# Designing a minibinder against a DUF4406 domain-containing protein

The target is a DUF4406 domain-containing protein from Pseudomonadota.

Target sequence: MSRHTHPPSILRIFVGCSPTYRNRRAIMEALGSIFIDTIEQQREYFYYACPAISEIFDDGMFNRDAFHELMPTSADDTTKAKDLKFAYIVIGGDDAFAAKIVSNVGSPDAILVRLS

Starting binder sequence: SPPPPLIARLAALFALLRRKPPPVVKVKDYSIEYLAKILKLTRKRFKRVKRRYKRAKRRGAGRAALRRLKRKYRFFRQNLRFVYYLIIDRARRR

The predicted pose of the binder on its target:
Amino acid sequence: MSRHTHPPSILRIFVGCSPTYRNRRAIMEALGSIFIDTIEQQREYFYYACPAISEIFDDGMFNRDAFHELMPTSADDTTKAKDLKFAYIVIGGDDAFAAKIVSNVGSPDAILVRLS
Amino acid sequence: SPPPPLIARLAALFALLRRKPPPVVKVKDYSIEYLAKILKLTRKRFKRVKRRYKRAKRRGAGRAALRRLKRKYRFFRQNLRFVYYLIIDRARRR
């Protein structure tokens, strides 16, 4: 039996919330459901979020260090985000915000998760 | 005359959002039995990451590697708590 040297599959998830989005339960349920649906794939999870996420979870429910921060309006971060090819893009906000996030960080194969 | 660039870009983005309306990600109606399976898997992954983090720390791994492992350890700990929450919530709905 030989060990494989292929890199593990990476599941990258971006979470973007507008400044006025405050539905913490919806964010938790979306991230939890992605985790539950994908845990058996034995993939490595890489989490990215806009800075508003830490403001929404100021009670310590999420550890801020669990997420890499991306500014979706930064030119350098937008280029980096497209190269990362997120598998899931979780969006809390109105249609204009969602369109901006899809434009800045989306890829053809990304699964869009619109929070209510 | 050609369509305005802003309106065309908005229409394409709305079409993209509508053509792939994500399933609104809801807590699916998971059975308690399935959640118990997920809890076992989550504990297994959490323990594996915890061991990797402690081993890397003993070996004097670089700061970036330790931060990455600590980040994974904390995330699996948070998801373990979430799975516990779902089991309790599901049990209360009887």
């Amino acid at each position: 039996m030989s060990r494989h040297t292929h890199p593990p599959s990476i599941l990258r998830i971006f979470v973007g919330c507008s400044p006025t989005y405050r539905n913490r339960r919806a964010i938790m349920e979306a991230l939890g459901s992605i985790f539950i649906d994908t845990i058996e794939q034995q993939r490595e999870y890489f989490y990215y979020a806009c800075p508003a996420i830490s403001e929404i979870f100021d009670d310590g429910m999420f550890n801020r260090d669990a997420f890499h921060e991306l500014m979706p309006t930064s030119a350098d971060d937008t280029t980096k985000a497209k190269d990362l090819k997120f598998a899931y893009i979780v969006i809390g906000g109105d249609d204009a915000f969602a369109a901006k996030i899809v434009s800045n960080v989306g890829s053809p194969d990304a699964i869009l998760v619109r929070l209510s | 005359s050609p369509p305005p660039p802003l309106i065309a870009r908005l229409a394409a983005l709305f079409a993209l959002l509508r053509r792939k309306p994500p399933p609104v990600v809801k807590v699916k109606d998971y059975s308690i039995e399935y959640l118990a399976k997920i809890l076992k898997l989550t504990r297994k992954r959490f323990k594996r990451v915890k061991r990797r983090y402690k081993r890397a720390k003993r070996r004097g791994a670089g700061r970036a590697a330790l931060r990455r492992l600590k980040r994974k350890y904390r995330f699996f700990r948070q998801n373990l708590r979430f799975v516990y929450y779902l089991i309790i919530d599901r049990a209360r709905r009887r």

All structures and binding effects described here are predicted by computation, not measured in a laboratory.

## Step 1: P22->L and Y30->L

Both mutations fall in a binder loop, where P22 rests against the target's L112 and R114, and Y30 lies on target I36 and hydrogen-bonds to D37. The variant ranks far lower than its parent, the starting design. It has no reliable docked position, so its contacts cannot be read. Leucine can supply neither proline's rigidity nor tyrosine's hydrogen bond, and either loss could matter.

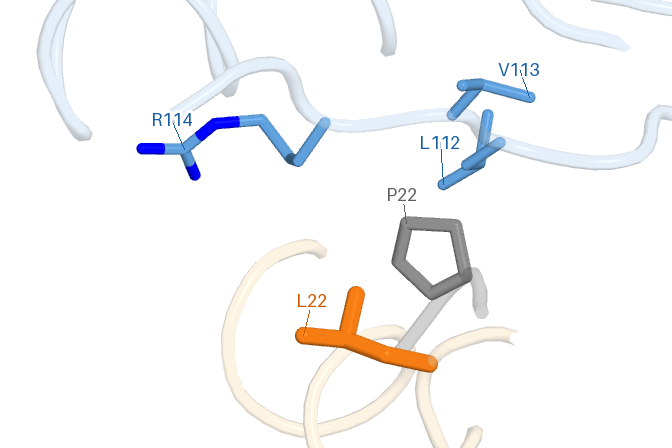
P22->L near target L112, V113 and R114, with the old side chain gray, the new one orange and target residues blue. Only one of the repeated predictions is pictured each time, with dashes for its possible hydrogen bonds; some don't hold up in repeat predictions, and the text doesn't count them.

## Step 2: V25->R and T42->W

The binder's loop residue V25 touches target A30 and V113, while T42 in its second helix meets target F35. The pair is predicted to diminish binding, and the binder's placement becomes uncertain. A charge on a nonpolar patch or a bulky ring in a small space could be responsible.

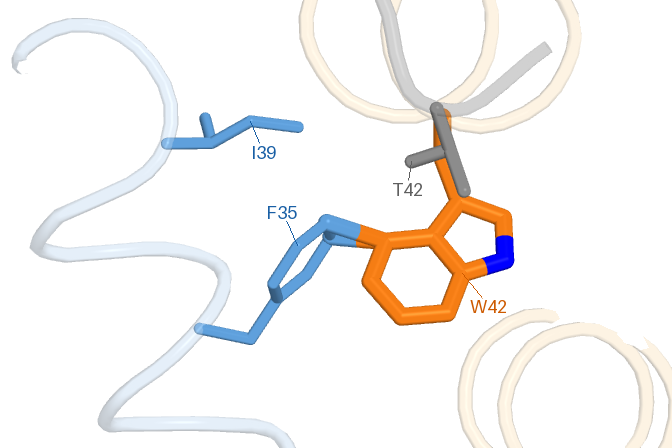
T42->W beside target F35 and I39.

## Step 3: Y30->G and K72->V

Glycine removes the binder side chain that contacts target I36 and D37. Valine replaces K72, which forms a salt bridge from the binder's third helix to target E44. This design ranks worse, again without a dependable pose. Each mutation removes a polar interaction, and glycine may also loosen the loop.

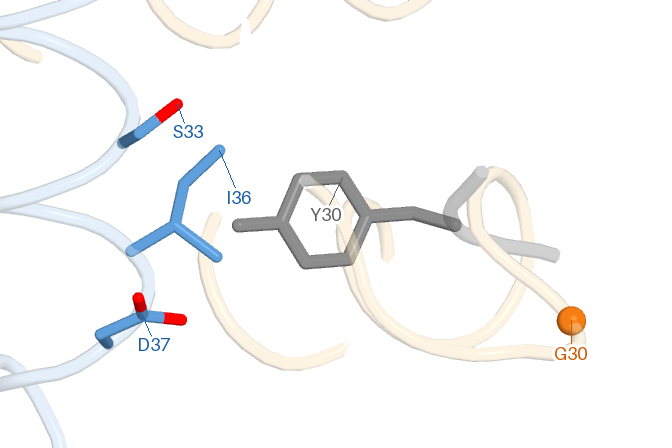
Y30->G with target S33, I36 and D37.

## Step 4: K70->R and F75->K

In the binder's third helix, K70 has no lasting contact with the target, and F75 sits against target F35 and Y47. The variant is predicted to bind far more tightly and becomes the parent.

R70 has no steady partner either, but K75 lies along target Y45 and Y47 and hydrogen-bonds to the backbone of Y45. The binder shifts: its Q78 gains a hydrogen bond to the target's N63 backbone and its N79 one to Y47, while its K72 loses the salt bridge to E44. Lysine probably suits this exposed strand because its carbon chain can cover aromatic rings while its amine reaches the backbone, though the mutation is not tested alone.

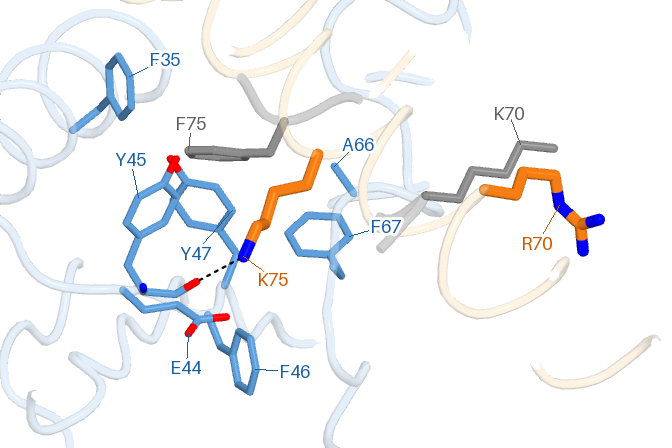
F75->K and K70->R, with target residues including F35, Y45, Y47 and A66.

## Step 5: T42->F and Q78->M

Binder T42 touches target F35, and binder Q78 contacts target A66 and hydrogen-bonds to the backbone of M61 and N63. With both replaced, the design ranks far worse.

F42 reaches target F35 and I39, and M78 fits against Y47, A66 and F67, but binder F82 loses contact with Y47. Methionine cannot maintain glutamine's backbone bonds, and the added nonpolar contact apparently does not compensate.

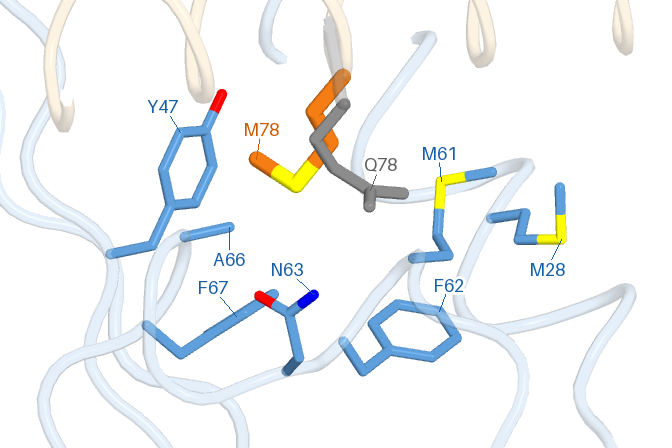
Q78->M among target Y47, M61, N63, A66 and F67.

## Step 6: I38->L and Y85->T

In the parent, binder I38 leans on target I39, and binder Y85 covers target R25 and M28. These mutations are predicted to diminish binding greatly.

L38 touches both I36 and I39 on the target, whereas T85 retains only M28. The salt bridge from binder K28 to target D37 also disappears. Threonine may be too short to cover this end of the target helix, although the leucine could share the blame.

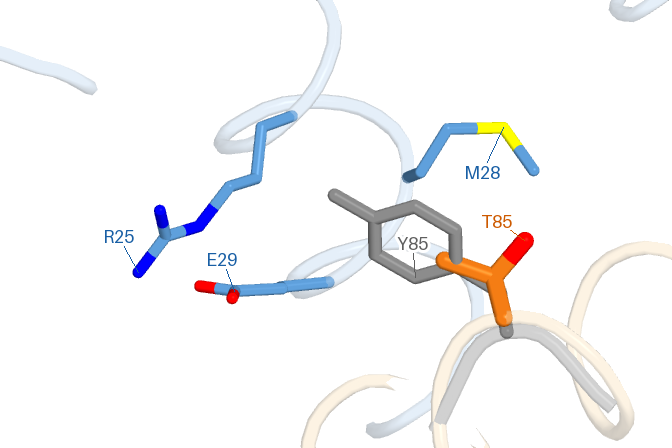
Y85->T facing target R25, M28 and E29.

## Step 7: R74->Y and R92->W

Binder R74 forms a salt bridge with target D65, while R92, near the binder's C-terminus, has no regular partner. The result ranks higher, and both mutations are carried forward.

Y74 spreads over target N63, D65 and A66, and binder R70 takes over the salt bridge to D65. W92 makes no steady contact. The likely benefit is that a ring covers the target surface while a neighbor preserves the charge pairing.

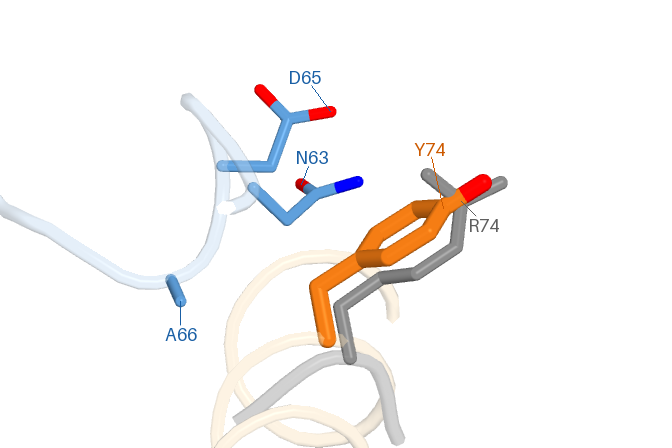
R74->Y against target N63, D65 and A66.

## Step 8: R71->Q and D89->R

The binder's R71 touches target H68 and hydrogen-bonds to the backbone of F67. Its D89 pairs with target R25 but also lies near the like-charged E29. Predicted binding is essentially unchanged, so the parent stays.

R89 forms a salt bridge with target E29, while Q71 only grazes the stretch from D65 to H68. A gain at one site may cancel a loss at the other.

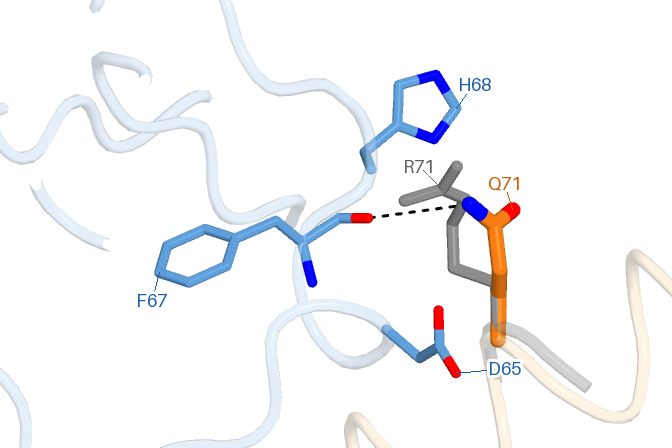
R71->Q near target D65, F67 and H68.

## Step 9: P22->I and D89->K

Binder P22 now only brushes target L112, and binder D89 still sits between the attraction of target R25 and the repulsion of E29. This variant is predicted to bind better and replaces the parent.

I22 remains marginal, but K89 lies against target E29 and forms a salt bridge with it. Binder Y85 also gains contact with E29, and binder Y30 with target S33. The charge reversal is the likelier cause. Arginine made the same salt bridge in step 8, where the accompanying mutation may have masked a benefit.

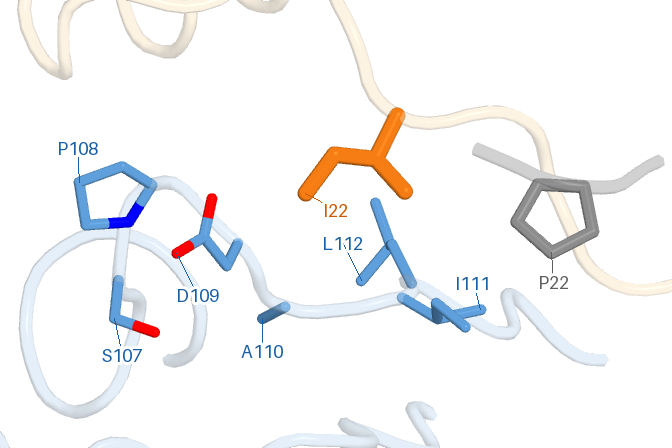
P22->I beside the target stretch from S107 to L112.

## Step 10: R19->H and I22->L

In the binder's loop, R19 makes no consistent target contact and I22 hardly reaches target L112. The new design ranks lower.

H19 has no stable partner, and L22 settles on target V113. The pose moves, separating binder V27 and L86 from target E29 and binder Y30 from S33. The new leucine contact may come at the expense of the fit along the target helix.

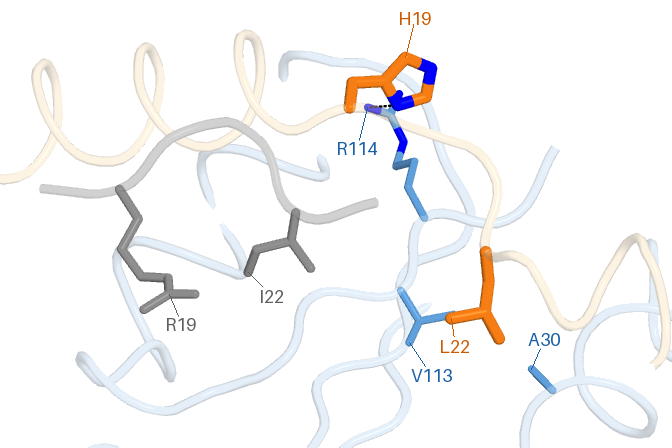
I22->L and R19->H with target A30, V113 and R114.

## Step 11: Y30->H and F82->L

Binder Y30 rests on target S33 and I36. Binder F82 occupies a largely hydrophobic patch formed by target M28, L31, G32, Y47 and F62. Weaker binding is predicted for this pair.

H30 keeps only I36, and L82 no longer reaches Y47 or F62. The binder shifts, and its Y34 comes off target I36. Both replacements are smaller and probably leave their sites underfilled.

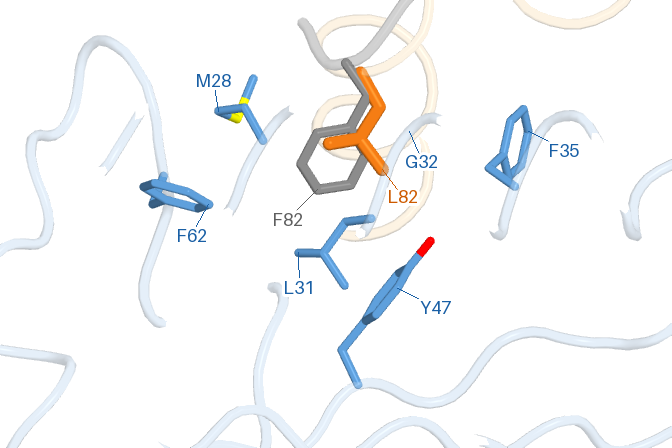
F82->L among target M28, L31, G32, F35, Y47 and F62.

## Step 12: Y30->H and K72->Q

The histidine again replaces the binder ring on target S33 and I36, now alongside a mutation of binder K72, which has no steady contact in this parent. The variant ranks worse.

Q72 finds no partner, H30 misses S33, and in the shifted pose binder Y34 again leaves target I36. Suspicion falls mainly on the histidine.

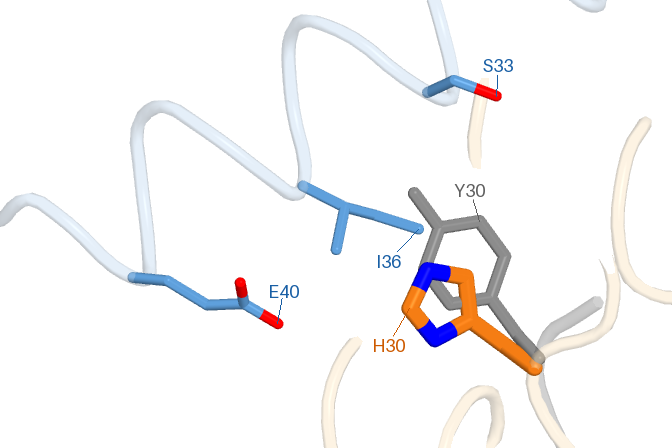
Y30->H near target S33, I36 and E40.

## Step 13: L16->V and Y30->H

L16, in the binder's first helix, has no persistent target contact, while binder Y30 covers target S33 and I36. The combination is predicted to bind more weakly.

V16 likewise has no steady partner. Once more the pose shifts, H30 touches only I36, and binder Y34 loses that residue. The same pattern with different companion mutations suggests that tyrosine's larger ring helps seat this part of the binder.

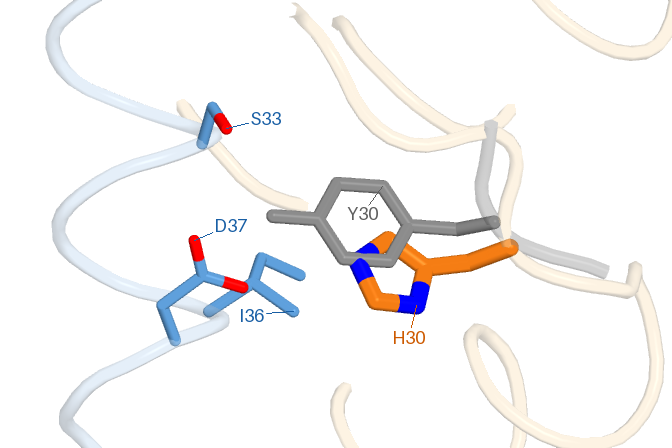
Y30->H with target S33, I36 and D37.

## Step 14: T42->A and R70->P

Binder T42 contacts target F35, and binder R70 supplies the salt bridge to target D65. The design ranks below its parent.

A42 still touches F35, but P70 has no lasting contact, and neighboring binder R71 loses its hydrogen bond to the target's H68 backbone. Polar contacts gained elsewhere, including binder K37 with target E40, do not make up the difference. Proline is the likelier problem, since it removes the charge and tends to distort helices.

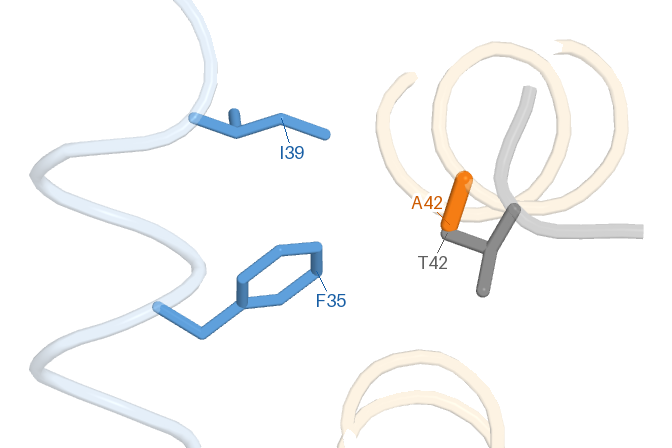
T42->A beside target F35 and I39.

## Step 15: R45->E and F82->L

Binder R45 just skims target I39, whereas binder F82 spans the patch from target M28 to Y47 and F62. Predicted binding is far worse.

E45 has no steady contact, L82 again falls short of Y47 and F62, and the pose shifts. The drop exceeds that of step 11, possibly because glutamate adds negative charge near an acidic target surface, but no direct contact shows this.

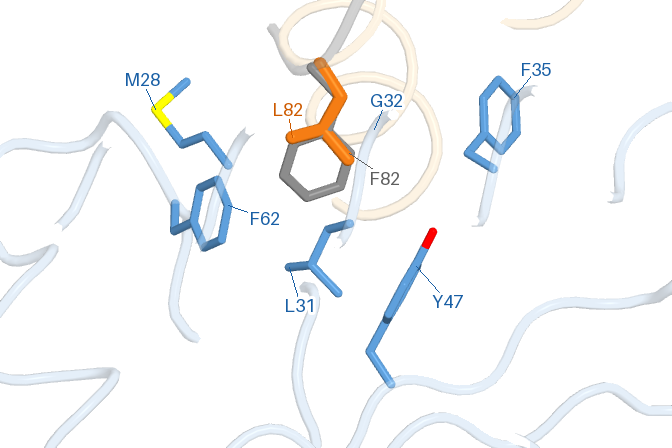
F82->L facing target M28, L31, G32, F35, Y47 and F62.

## Step 16: K75->L and F82->I

Binder K75 lies on target Y45 and Y47 and bonds to the Y45 backbone, while binder F82 fills the neighboring hydrophobic patch. This variant ranks far lower.

L75 keeps both tyrosine contacts but cannot form the hydrogen bond. I82 reaches only target M28 and L31. Together with steps 4, 11 and 15, this suggests that hydrophobicity alone is insufficient: position 75 seems to need a polar tip, and position 82 the reach of a ring.

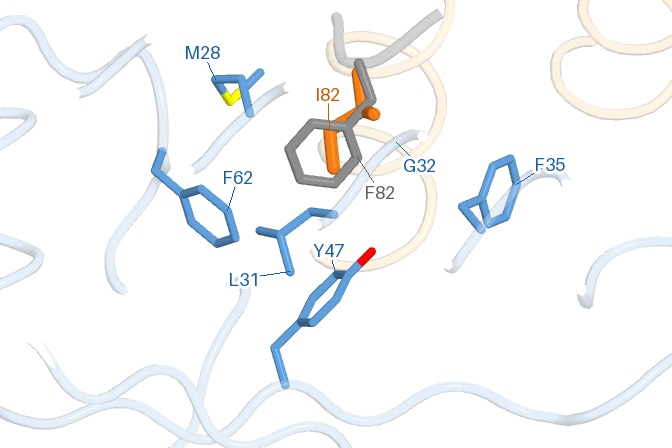
F82->I with target M28, L31, G32, F35, Y47 and F62.

## Step 17: Y30->V and Y74->N

The binder's Y30 covers target S33 and I36, and its Y74 covers target N63 and D65. Replacing both is predicted to diminish binding sharply. No trustworthy pose emerges, so the contacts offer no explanation, though shrinking rings at separate parts of the interface plausibly weakens both.

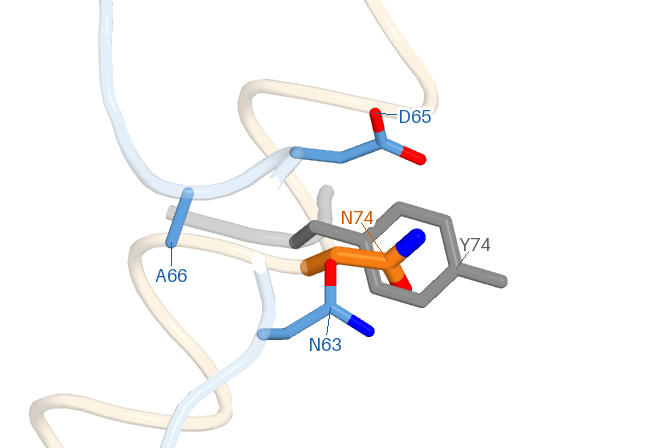
Y74->N near target N63, D65 and A66.

## The final design

The best design is that of step 9, carrying P22->I, K70->R, R74->Y, F75->K, D89->K and R92->W. It ranks far higher than the starting design, and its interface is predicted with confidence.

Final binder sequence: SPPPPLIARLAALFALLRRKPIPVVKVKDYSIEYLAKILKLTRKRFKRVKRRYKRAKRRGAGRAALRRLRRKYYKFRQNLRFVYYLIIKRAWRR

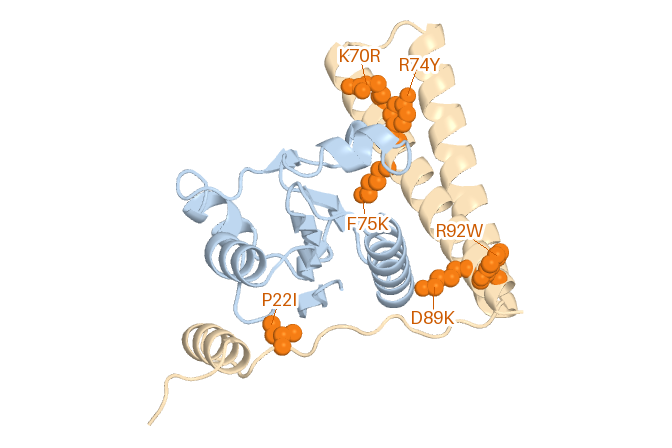
The final complex, with the target pale blue, the binder pale orange and side chains that differ from the start as orange spheres.

## What this target wants

Because the mutations come in pairs, preferences at individual positions are inferences. The predictions favor an interface carried mainly by the binder's third helix, with aromatic rings at its core and flanks: F82 in the patch around target M28, L31, Y47 and F62, Y85 over target R25, M28 and E29, and Y74 on target N63 and D65. In the binder's loop they favor Y30 against target S33 and I36, as every variant replacing it ranks lower.

Around these rings, the predictions favor polar side chains that reach the target's backbone, namely binder K75 to Y45 and binder Q78 to M61 and N63. They also favor positive charges facing acidic residues, with binder R70 at target D65 and binder K89 at target E29.

They disfavor smaller residues in place of those rings, purely hydrophobic side chains at binder positions 75 and 78, and proline at 70. Neither larger nor smaller replacements for binder T42 appear in an improved design, and I22 and W92 are retained without clear evidence that they contribute.